# Designing an antibody against a Staphylococcus warneri monooxygenase

The target is the antibiotic biosynthesis monooxygenase of Staphylococcus warneri: MEDKRLFYNQPGVVIKMKAKEGRGQELFDLCLKAKHLEELGIDDPTDWVLCRSDEDNDVLLAFEFFRSDEAKDNHYSKPSTEDETNEIMELLADIPQRIDTHIVYSSETEK

The starting antibody Fv, with its heavy and light chains each numbered sequentially, is: VH: QVQLVQSGAEVKKPGASVKVSCKAFGYTSHNDFIHWVRQAPGQGLEWVGWIFTSNDQSNYAQKFQGRVTMTRDTSISTAYMELSRLRSDDTAVYYCARQEIFQIERQIWGQGTMVTVSS VL: DIQMTQSPSSVSASVGDRVTIACRASESNFGAVNWYQQRPGKAPQLLIYAISNLASGVPSRFSGSGSGTDFTLTINSLQPEDFATYYCQQASLLPYTFGGGTKLEIK

This is the structural model for those sequences.
Amino acid sequence: MEDKRLFYNQPGVVIKMKAKEGRGQELFDLCLKAKHLEELGIDDPTDWVLCRSDEDNDVLLAFEFFRSDEAKDNHYSKPSTEDETNEIMELLADIPQRIDTHIVYSSETEK
Amino acid sequence: QVQLVQSGAEVKKPGASVKVSCKAFGYTSHNDFIHWVRQAPGQGLEWVGWIFTSNDQSNYAQKFQGRVTMTRDTSISTAYMELSRLRSDDTAVYYCARQEIFQIERQIWGQGTMVTVSS
Amino acid sequence: DIQMTQSPSSVSASVGDRVTIACRASESNFGAVNWYQQRPGKAPQLLIYAISNLASGVPSRFSGSGSGTDFTLTINSLQPEDFATYYCQQASLLPYTFGGGTKLEIK
């Protein structure tokens, strides 16, 4: 079946990450690499966007949208290795912040 | 059954140090942050800092910088908080709390450790 | 440091009531605002994370809302086990800071 994208009530997250001073580009590169290595499974995002804050280039925002609430929960319940987590923590100044969302409107829903 | 069990109550004199332990049971944990939060008698909660248990990275609230040290021993799944140069206003219950890097909905708190500083 | 100002400091209510507790941040933040419940003699427990999300095992009578600098915790149909002290917390910027607490007492 073809996946729906950016539909009404689609669950997602916004993740804010603060890199250590001057390490924002390294954090972006690491996150981009990680997103490209994800398989296109039912628990992986249907869409994702990585943004850098104009106010602070060491701040990265990740927007992710999932097929369902279950897919989102399964995606974030997967264990990661110590090496993977240590790699991202090396670049971070603080614990990532996560805000859970649901789409209430998207220009895709007009089509 | 995931559980954090803290060391017992301590009575200290001003100028001494205290080291509180926080041992994890019922899981093989990695990718965890251990927060330390204190509560003076009859008062609210105060964040002391966190330690990332995989590699010793830590952050302390500025008021504790230079007096607090957070460490861990992964071989026994135990985190520690040491507070030096104690004074009477350090009298509080000290809690540890576990948080995973991306799963904040599941936090586990220790039972608390009363530290009393009196002359 | 971001100051979190909680109101009221205490509230007296009956089982079945609806209670609302307010929390104001001294400056705008990204919305990493959490709520904790602490029963007498017990450790705090996470109730709400990121403004409005229920922590694991928390009953649906609890809800959170807010934006910018103003946040609220609402308890619908108060139960006997809900008599406790409630704390808001911002975890957007270091150092993390708690509100002063709201003690909810049985009337």

All structures and outcomes here are computed predictions, untested by experiment.

## Step 1

Heavy Phe33 rests against target Met89 and Ile95, heavy Gln103 touches target Tyr76 and hydrogen-bonds to Ser77, and light Leu94 meets target Asp94. Is heavy F33I/Q103N with light L94F an upgrade over the starting sequence?

No, it is predicted to be a sideways move, so the start remains the parent sequence, the one on which substitutions are made. Heavy Ile33 keeps only target Ile95, heavy Asn103 bonds to the target Tyr76 backbone, and light Phe94 grazes target Asp94.

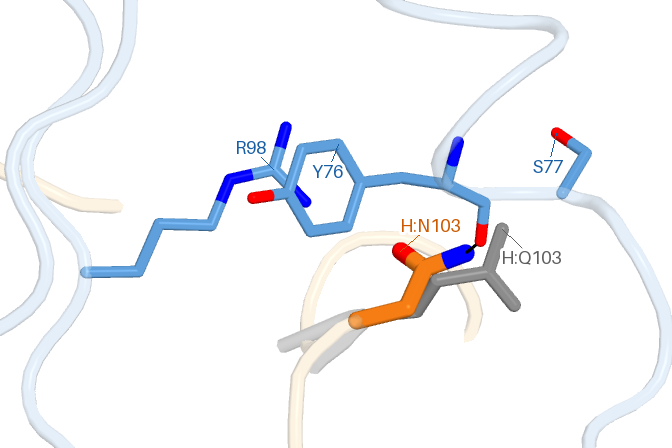
Heavy Q103N is shown with the old side chain gray, the new one orange, and target Tyr76, Ser77 and Arg98 blue. These views use one predicted model apiece and draw its polar contacts as dashes; the description keeps to bonds found in a majority of the models.

## Step 2

Heavy Trp50 hydrogen-bonds to target Asp94 and lies against Ile95. Is it true that heavy W50L would leave binding unaffected?

No, predicted binding drops, and tryptophan stays. Leucine still reaches target Ile95 but has no ring NH to offer Asp94. Losing that bond, along with one from heavy Asn59 to the target Ala93 backbone, probably outweighs the contacts gained elsewhere.

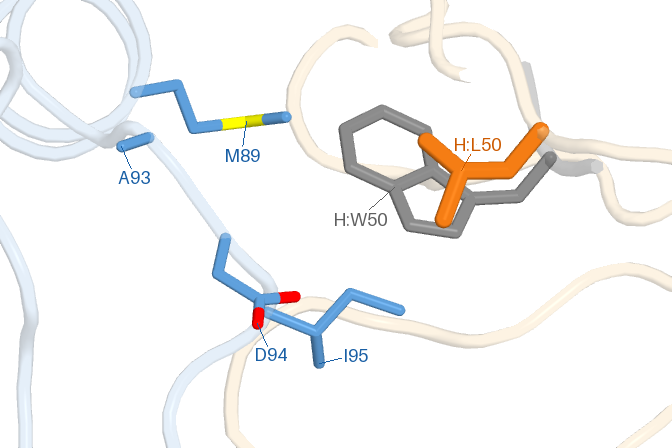
Heavy W50L appears with target Asp94 and Ile95.

## Step 3

Heavy Asn59 bonds to the target Ala93 backbone. Heavy Phe102 nestles against target Ile15, Tyr76 and Pro96, and its backbone bonds to target Arg98, which heavy Glu105 brushes. Does the antibody bind better with heavy N59F/F102I/E105W?

No, it is predicted to bind far worse, and the set is dropped. The antibody cannot be placed reliably on the target, so there are no contacts to show which substitution is responsible.

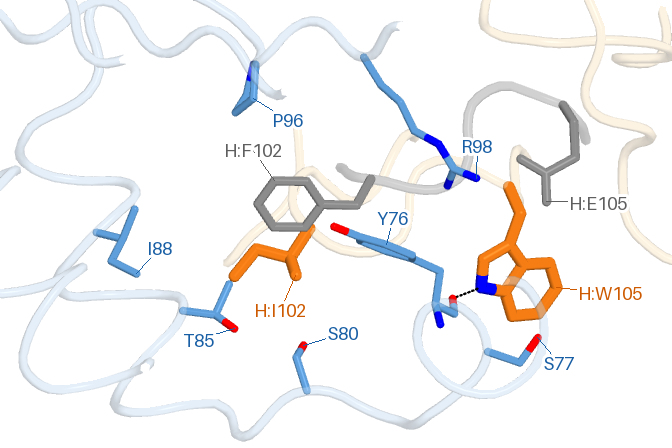
Heavy F102I/E105W is drawn with target Tyr76, Pro96 and Arg98.

## Step 4

Heavy His30 skims target Ser80 and Glu82, heavy Gln57 skims target Lys20, Met89, Glu90 and Leu92, and heavy Ile104 has no lasting contact. Is heavy H30A/Q57L/I104D an upgrade over the parent sequence?

No, it is a predicted downgrade and is discarded. Heavy Asp104 bonds to the target Arg98 backbone, but heavy Ala30 and Leu57 make little or no contact. Hydrogen bonds to target Ala93 and Ser77 disappear elsewhere, which may cost more than the new contacts return.

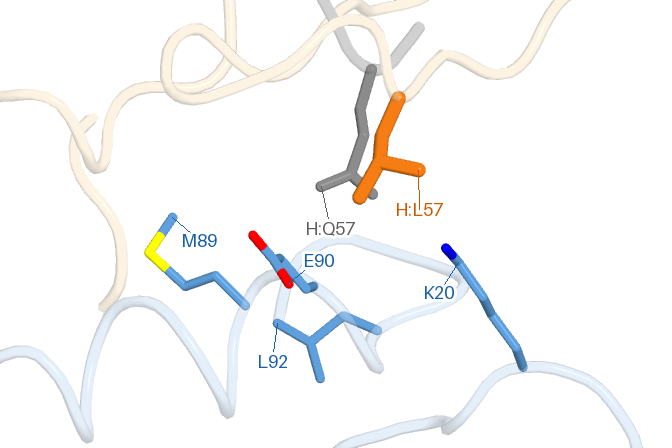
Heavy Q57L is shown with target Lys20, Met89, Glu90 and Leu92.

## Step 5

Heavy Phe52 lies against target Thr85 and Met89. Heavy Asn55 only just reaches target Asn86 and Met89, as light Tyr49 does target Asp100. Would heavy F52S/N55V with light Y49F leave binding unaffected?

Yes, predicted binding is essentially unaffected, and the parent sequence stands. Heavy Ser52 gives up the ring's packing, while heavy Val55 settles against target Met89 and Glu90, perhaps compensating. Light Phe49 remains peripheral.

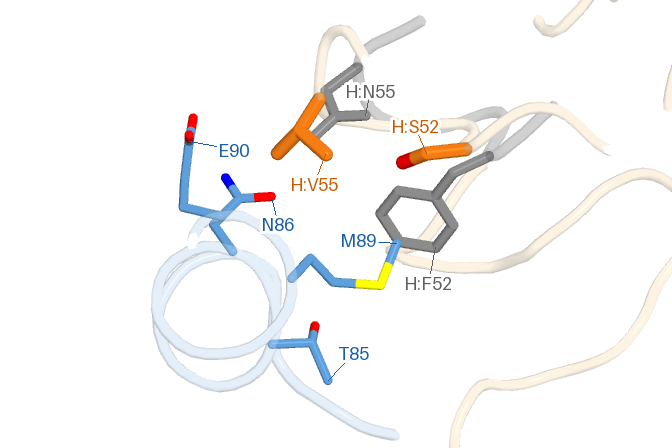
Heavy F52S/N55V appears with target Thr85, Asn86, Met89 and Glu90.

## Step 6

Heavy Phe52 covers target Thr85 and Met89, heavy Phe102 sits among target Ile15, Tyr76 and Pro96, and light Tyr96 hydrogen-bonds to target Asp94. Does the antibody bind better with heavy F52Y/F102L and light Y96R?

Yes, predicted binding is better, and this becomes the parent sequence. Heavy Tyr52 keeps the ring's packing and adds a hydrogen bond to target Asn86, while light Arg96 forms a salt bridge with target Asp94. Heavy Leu102 retains target Ile15, Tyr76 and the backbone bond to Arg98. The new polar pairings plausibly help, though neither is tested alone.

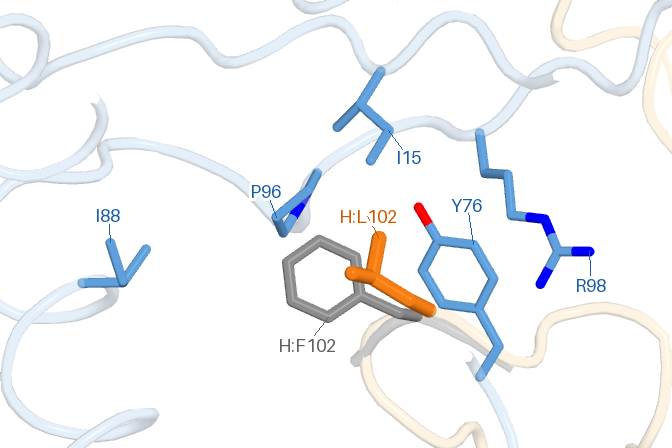
Heavy F102L is drawn with target Ile15, Tyr76, Pro96 and Arg98.

## Step 7

Heavy Leu102 now leans on target Ile15 and Tyr76, while heavy His35 grazes target Ile95 and light Leu93 grazes target Gln97. Is heavy H35V/L102E with light L93Y an upgrade?

No, it is a large predicted downgrade and is rejected. No dependable bound structure emerges. Placing a charged glutamate in a hydrophobic patch could be costly, but the other substitutions may share the blame.

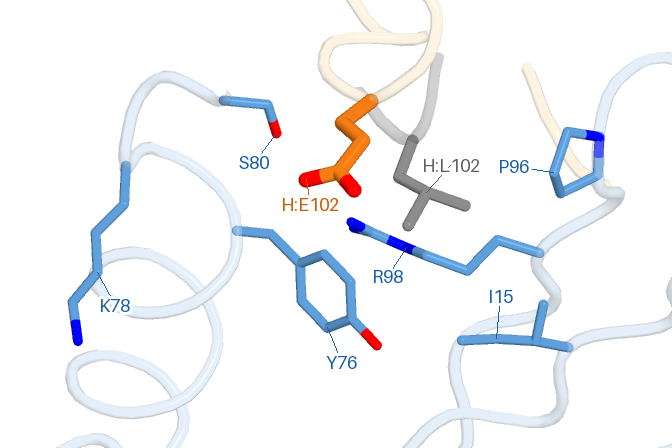
Heavy L102E is shown with target Ile15, Tyr76 and Pro96.

## Step 8

Heavy His35 and Asn55 make faint contact with target Ile95 and Asn86 respectively, and light Leu94 rests on target Asp94. Is it true that heavy H35I/N55S with light L94A would leave binding unaffected?

No, predicted binding drops sharply, so the parent sequence stays. Again the complex is too uncertain to read. This step and the previous one both replace heavy His35, hinting that it may support the binding loops, but neither isolates it.

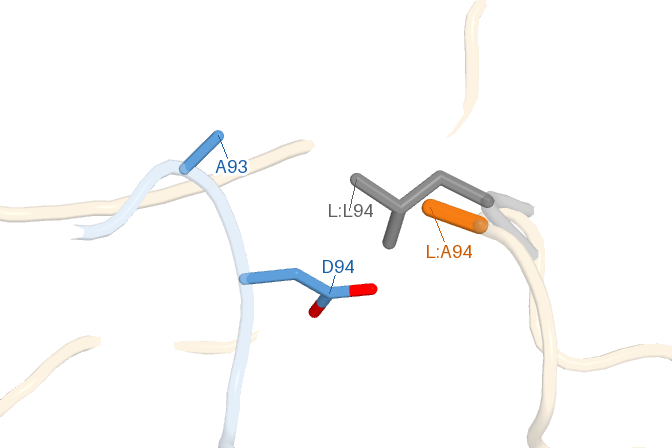
Light L94A appears with target Ala93 and Asp94.

## Step 9

Heavy Ser54, in CDR-H2, sits against Glu82 on a target helix. Does the antibody bind better with heavy S54G?

Yes, modelled binding improves, and the substitution is carried forward. Glycine only brushes target Asn86, but heavy Tyr52 gains a bond to that residue's backbone, while heavy Gln57 lets go of target Met89. Glycine's small size and backbone freedom may let the loop fit the helix more comfortably.

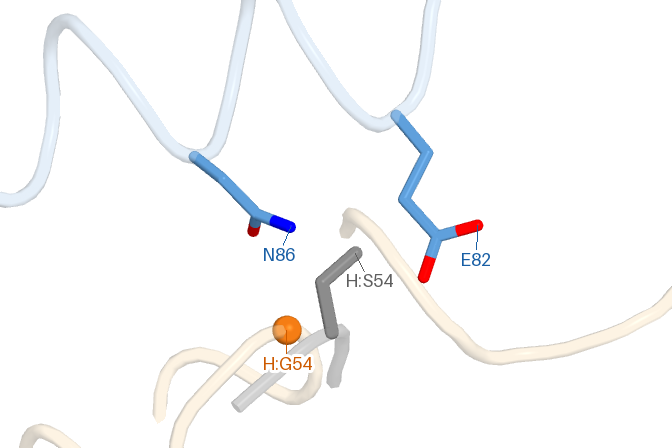
Heavy S54G is drawn with target Glu82 and Asn86.

## Step 10

Heavy Phe33 spans two hydrophobic target residues, Met89 and Ile95. Is heavy F33W an upgrade over the parent sequence?

No, the prediction is a downgrade, and phenylalanine stays. Tryptophan touches the same pair. Heavy Gln57 gains a bond to target Lys20, but heavy Asn59 loses its bond to target Ala93, suggesting that the larger ring shifts its neighbours.

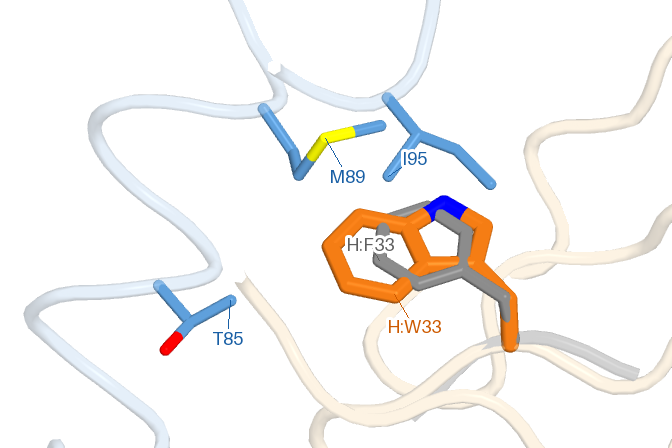
Heavy F33W is shown with target Met89 and Ile95.

## Step 11

Heavy Ile101 contacts target Pro96, light Leu94 contacts target Asp94, and heavy Asn55 has no stable partner. Would heavy N55S/I101V with light L94S leave binding unaffected?

No, computed binding falls steeply, and the set is discarded. Heavy Val101 still meets target Pro96, heavy Ser55 stays unengaged, and light Ser94 scarcely reaches target Asp94. Heavy Asn31 and Tyr52 lose contacts with target Glu82 and Asn86 respectively. A looser hold on that helix may contribute, though it hardly explains so large a fall.

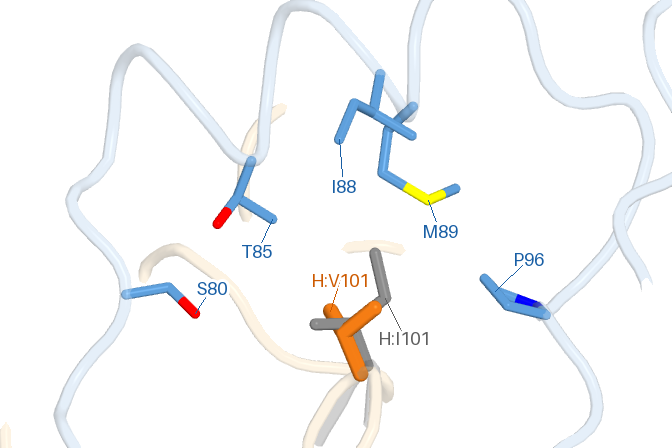
Heavy I101V appears with target Thr85, Met89 and Pro96.

## Step 12

Heavy Asn31 bonds to the target Ser80 backbone and touches Glu82 and Thr85. Heavy Gln57 bonds to the target Leu92 backbone, and light Asn53 skims target Asp100. Does the antibody bind better with heavy N31Q/Q57N and light N53K?

Yes, it is predicted to bind better, and all three join the parent sequence. Heavy Gln31 hydrogen-bonds to target Asn86, heavy Asn57 bonds to target Lys20 and the backbones of Met89 and Leu92, and light Lys53 forms a salt bridge with target Asp100. This richer polar network probably explains the gain, with no way to divide the credit.

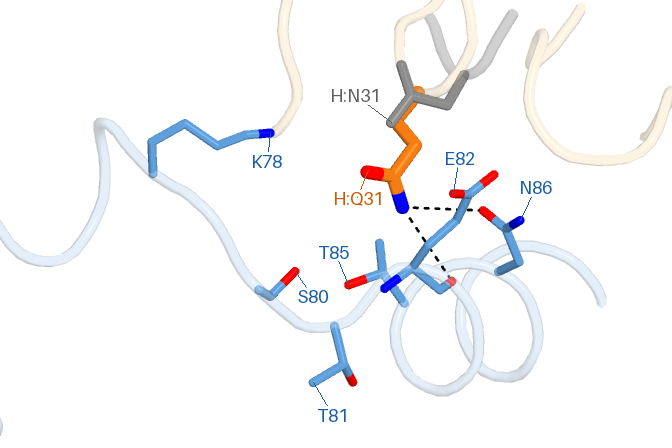
Heavy N31Q is drawn with target Ser80, Glu82, Thr85 and Asn86.

## Step 13

The backbone of light Ser92 bonds to target Gln97, light Leu94 lies on target Asp94, and heavy Ile104 lacks a regular contact. Is heavy I104P with light S92L/L94S an upgrade?

No, it is modelled as a sideways move and is not kept. Light Ser94 hydrogen-bonds to target Asp94 through both side chain and backbone, but light residues 91 and 92 lose their bonds to target Gln97, possibly an even trade. Heavy Pro104 remains unengaged.

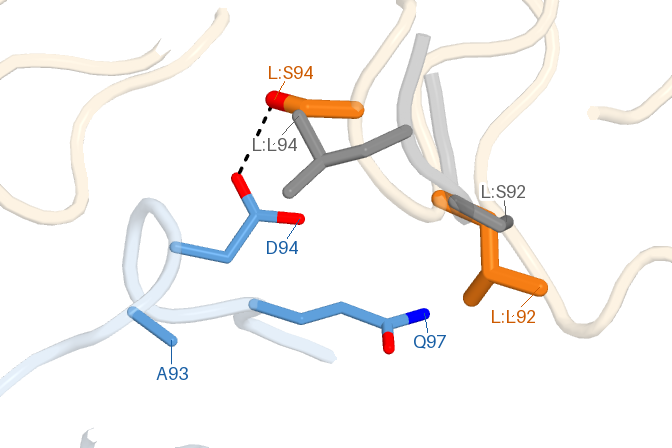
Light S92L/L94S is shown with target Asp94 and Gln97.

## Step 14

Heavy Tyr52 presses against target Asn86 and Met89 and hydrogen-bonds to the former. Is it true that heavy Y52R would leave binding unaffected?

No, predicted binding drops greatly, so tyrosine stays. Arginine keeps the hydrogen bond and the target Met89 contact but no longer packs against Asn86. Heavy Gln31 loses target Glu82 and Asn86, and heavy Phe33 loses target Met89. The long, charged side chain seems to unsettle the surrounding contacts.

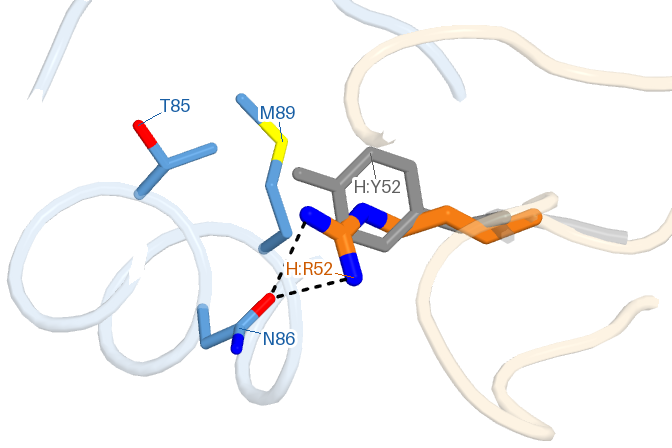
Heavy Y52R appears with target Thr85, Asn86 and Met89.

## Step 15

Heavy Asn55 now bonds to the target Asn86 backbone and touches Glu90, while light Ser92 and Leu94 meet target Gln97 and Asp94 respectively. Does the antibody bind better with heavy N55S and light S92L/L94S?

No, predicted binding is about the same, and the parent sequence stands. Heavy Ser55 bonds to target Glu90, light Ser94 bonds to target Asp94, and light Leu92 keeps the backbone bond to target Gln97. Tolerance of both serines casts suspicion on heavy I101V in step 11, although the surrounding sequence differs.

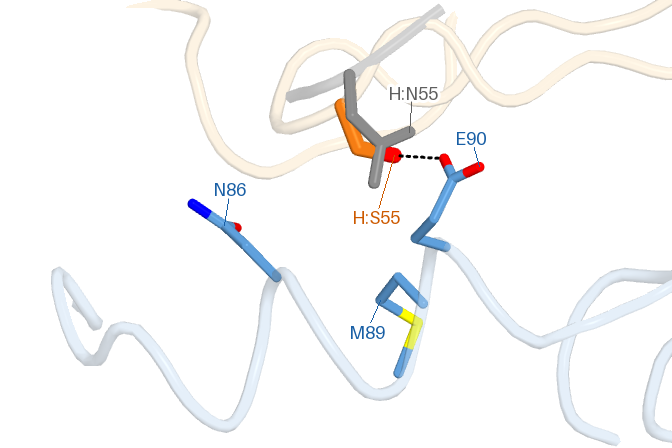
Heavy N55S is drawn with target Asn86, Met89 and Glu90.

## Step 16

Heavy Gly54 bonds through its backbone to target Asn86, heavy Asn59 bonds to target Ala93, and light Arg96 pairs with target Asp94. Is heavy G54D/N59L with light R96G an upgrade?

No, it is a severe predicted downgrade and is rejected. Heavy Asp54 bonds to target Asn86 but brings a negative charge close to target Glu82. Heavy Leu59 loses the hydrogen bond, and light Gly96 loses the salt bridge. Any of the three could hurt.

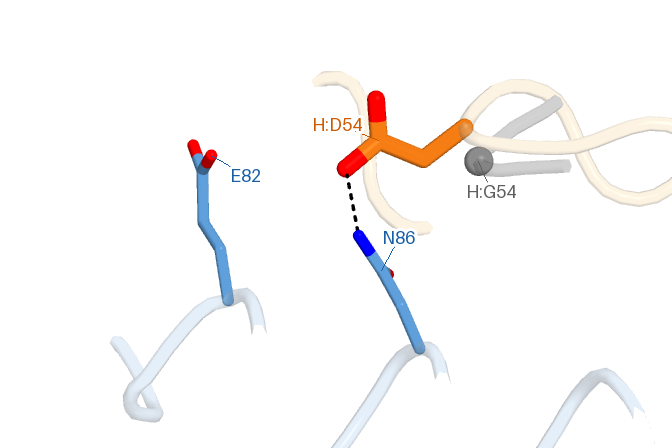
Heavy G54D is shown with target Glu82 and Asn86.

## Step 17

Heavy Phe33 covers target Met89, Ile95 and Pro96, heavy Gly54 bonds to target Asn86, and heavy Gln103 rests on target Tyr76. Would heavy F33I/G54A/Q103N leave binding unaffected?

Yes, predicted binding is essentially unchanged, and the set is not adopted. Heavy Ile33 keeps only target Ile95, and heavy Ala54 and Asn103 make glancing contacts. Heavy Ile101 gains target Pro96, but the contacts do not fully explain why the losses cost so little.

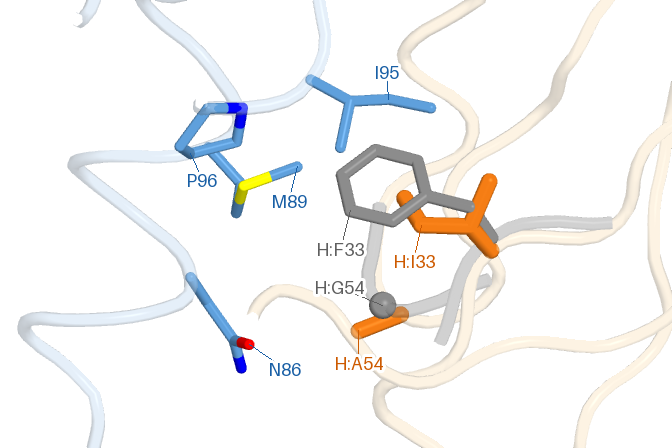
Heavy F33I/G54A appears with target Asn86, Met89, Ile95 and Pro96.

## What this target wants from a binder

The best design comes from step 12 and is predicted to bind far better than the start. It carries heavy N31Q/F52Y/S54G/Q57N/F102L and light N53K/Y96R: VH: QVQLVQSGAEVKKPGASVKVSCKAFGYTSHQDFIHWVRQAPGQGLEWVGWIYTGNDNSNYAQKFQGRVTMTRDTSISTAYMELSRLRSDDTAVYYCARQEILQIERQIWGQGTMVTVSS VL: DIQMTQSPSSVSASVGDRVTIACRASESNFGAVNWYQQRPGKAPQLLIYAISKLASGVPSRFSGSGSGTDFTLTINSLQPEDFATYYCQQASLLPRTFGGGTKLEIK

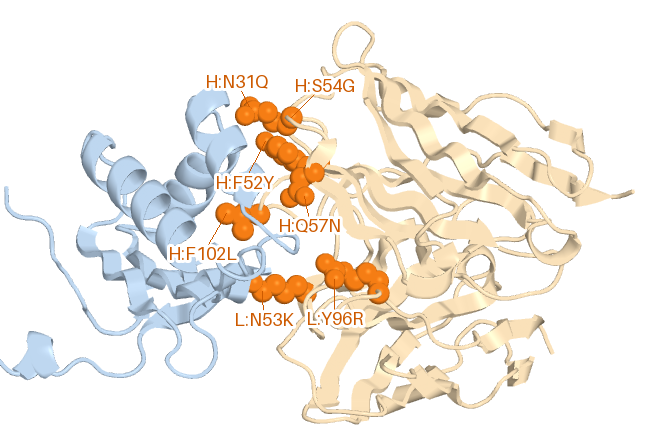
The final complex shows the target in pale blue, the antibody in pale orange, and the side chains that differ from the start as orange spheres.

The predictions favor a hydrophobic centre, with heavy Phe33, Trp50 and Ile101 over target Met89, Ile95 and Pro96, and heavy Leu102 against target Ile15 and Tyr76. Tryptophan suits heavy position 50, apparently because it also bonds to target Asp94.

Around target Asn86, they favor neutral hydrogen-bonding groups on a compact loop: heavy Tyr52 and Gly54, joined by heavy Gln31. Heavy Asn57 and Asn59 continue the network along the target backbone. On the light chain, the favored design sets positive Lys53 and Arg96 opposite target Asp100 and Asp94, though each arrives with other substitutions. Light residues 91 and 92 hold target Gln97 through their backbones.

The clearest things to avoid are leucine at heavy 50, tryptophan at heavy 33 and especially arginine at heavy 52, each of which lowers predicted binding alone. Grouped substitutions also suggest caution with acidic residues at heavy 54 or 102, and with replacing heavy His35, Asn59 or Ile101, or light Arg96.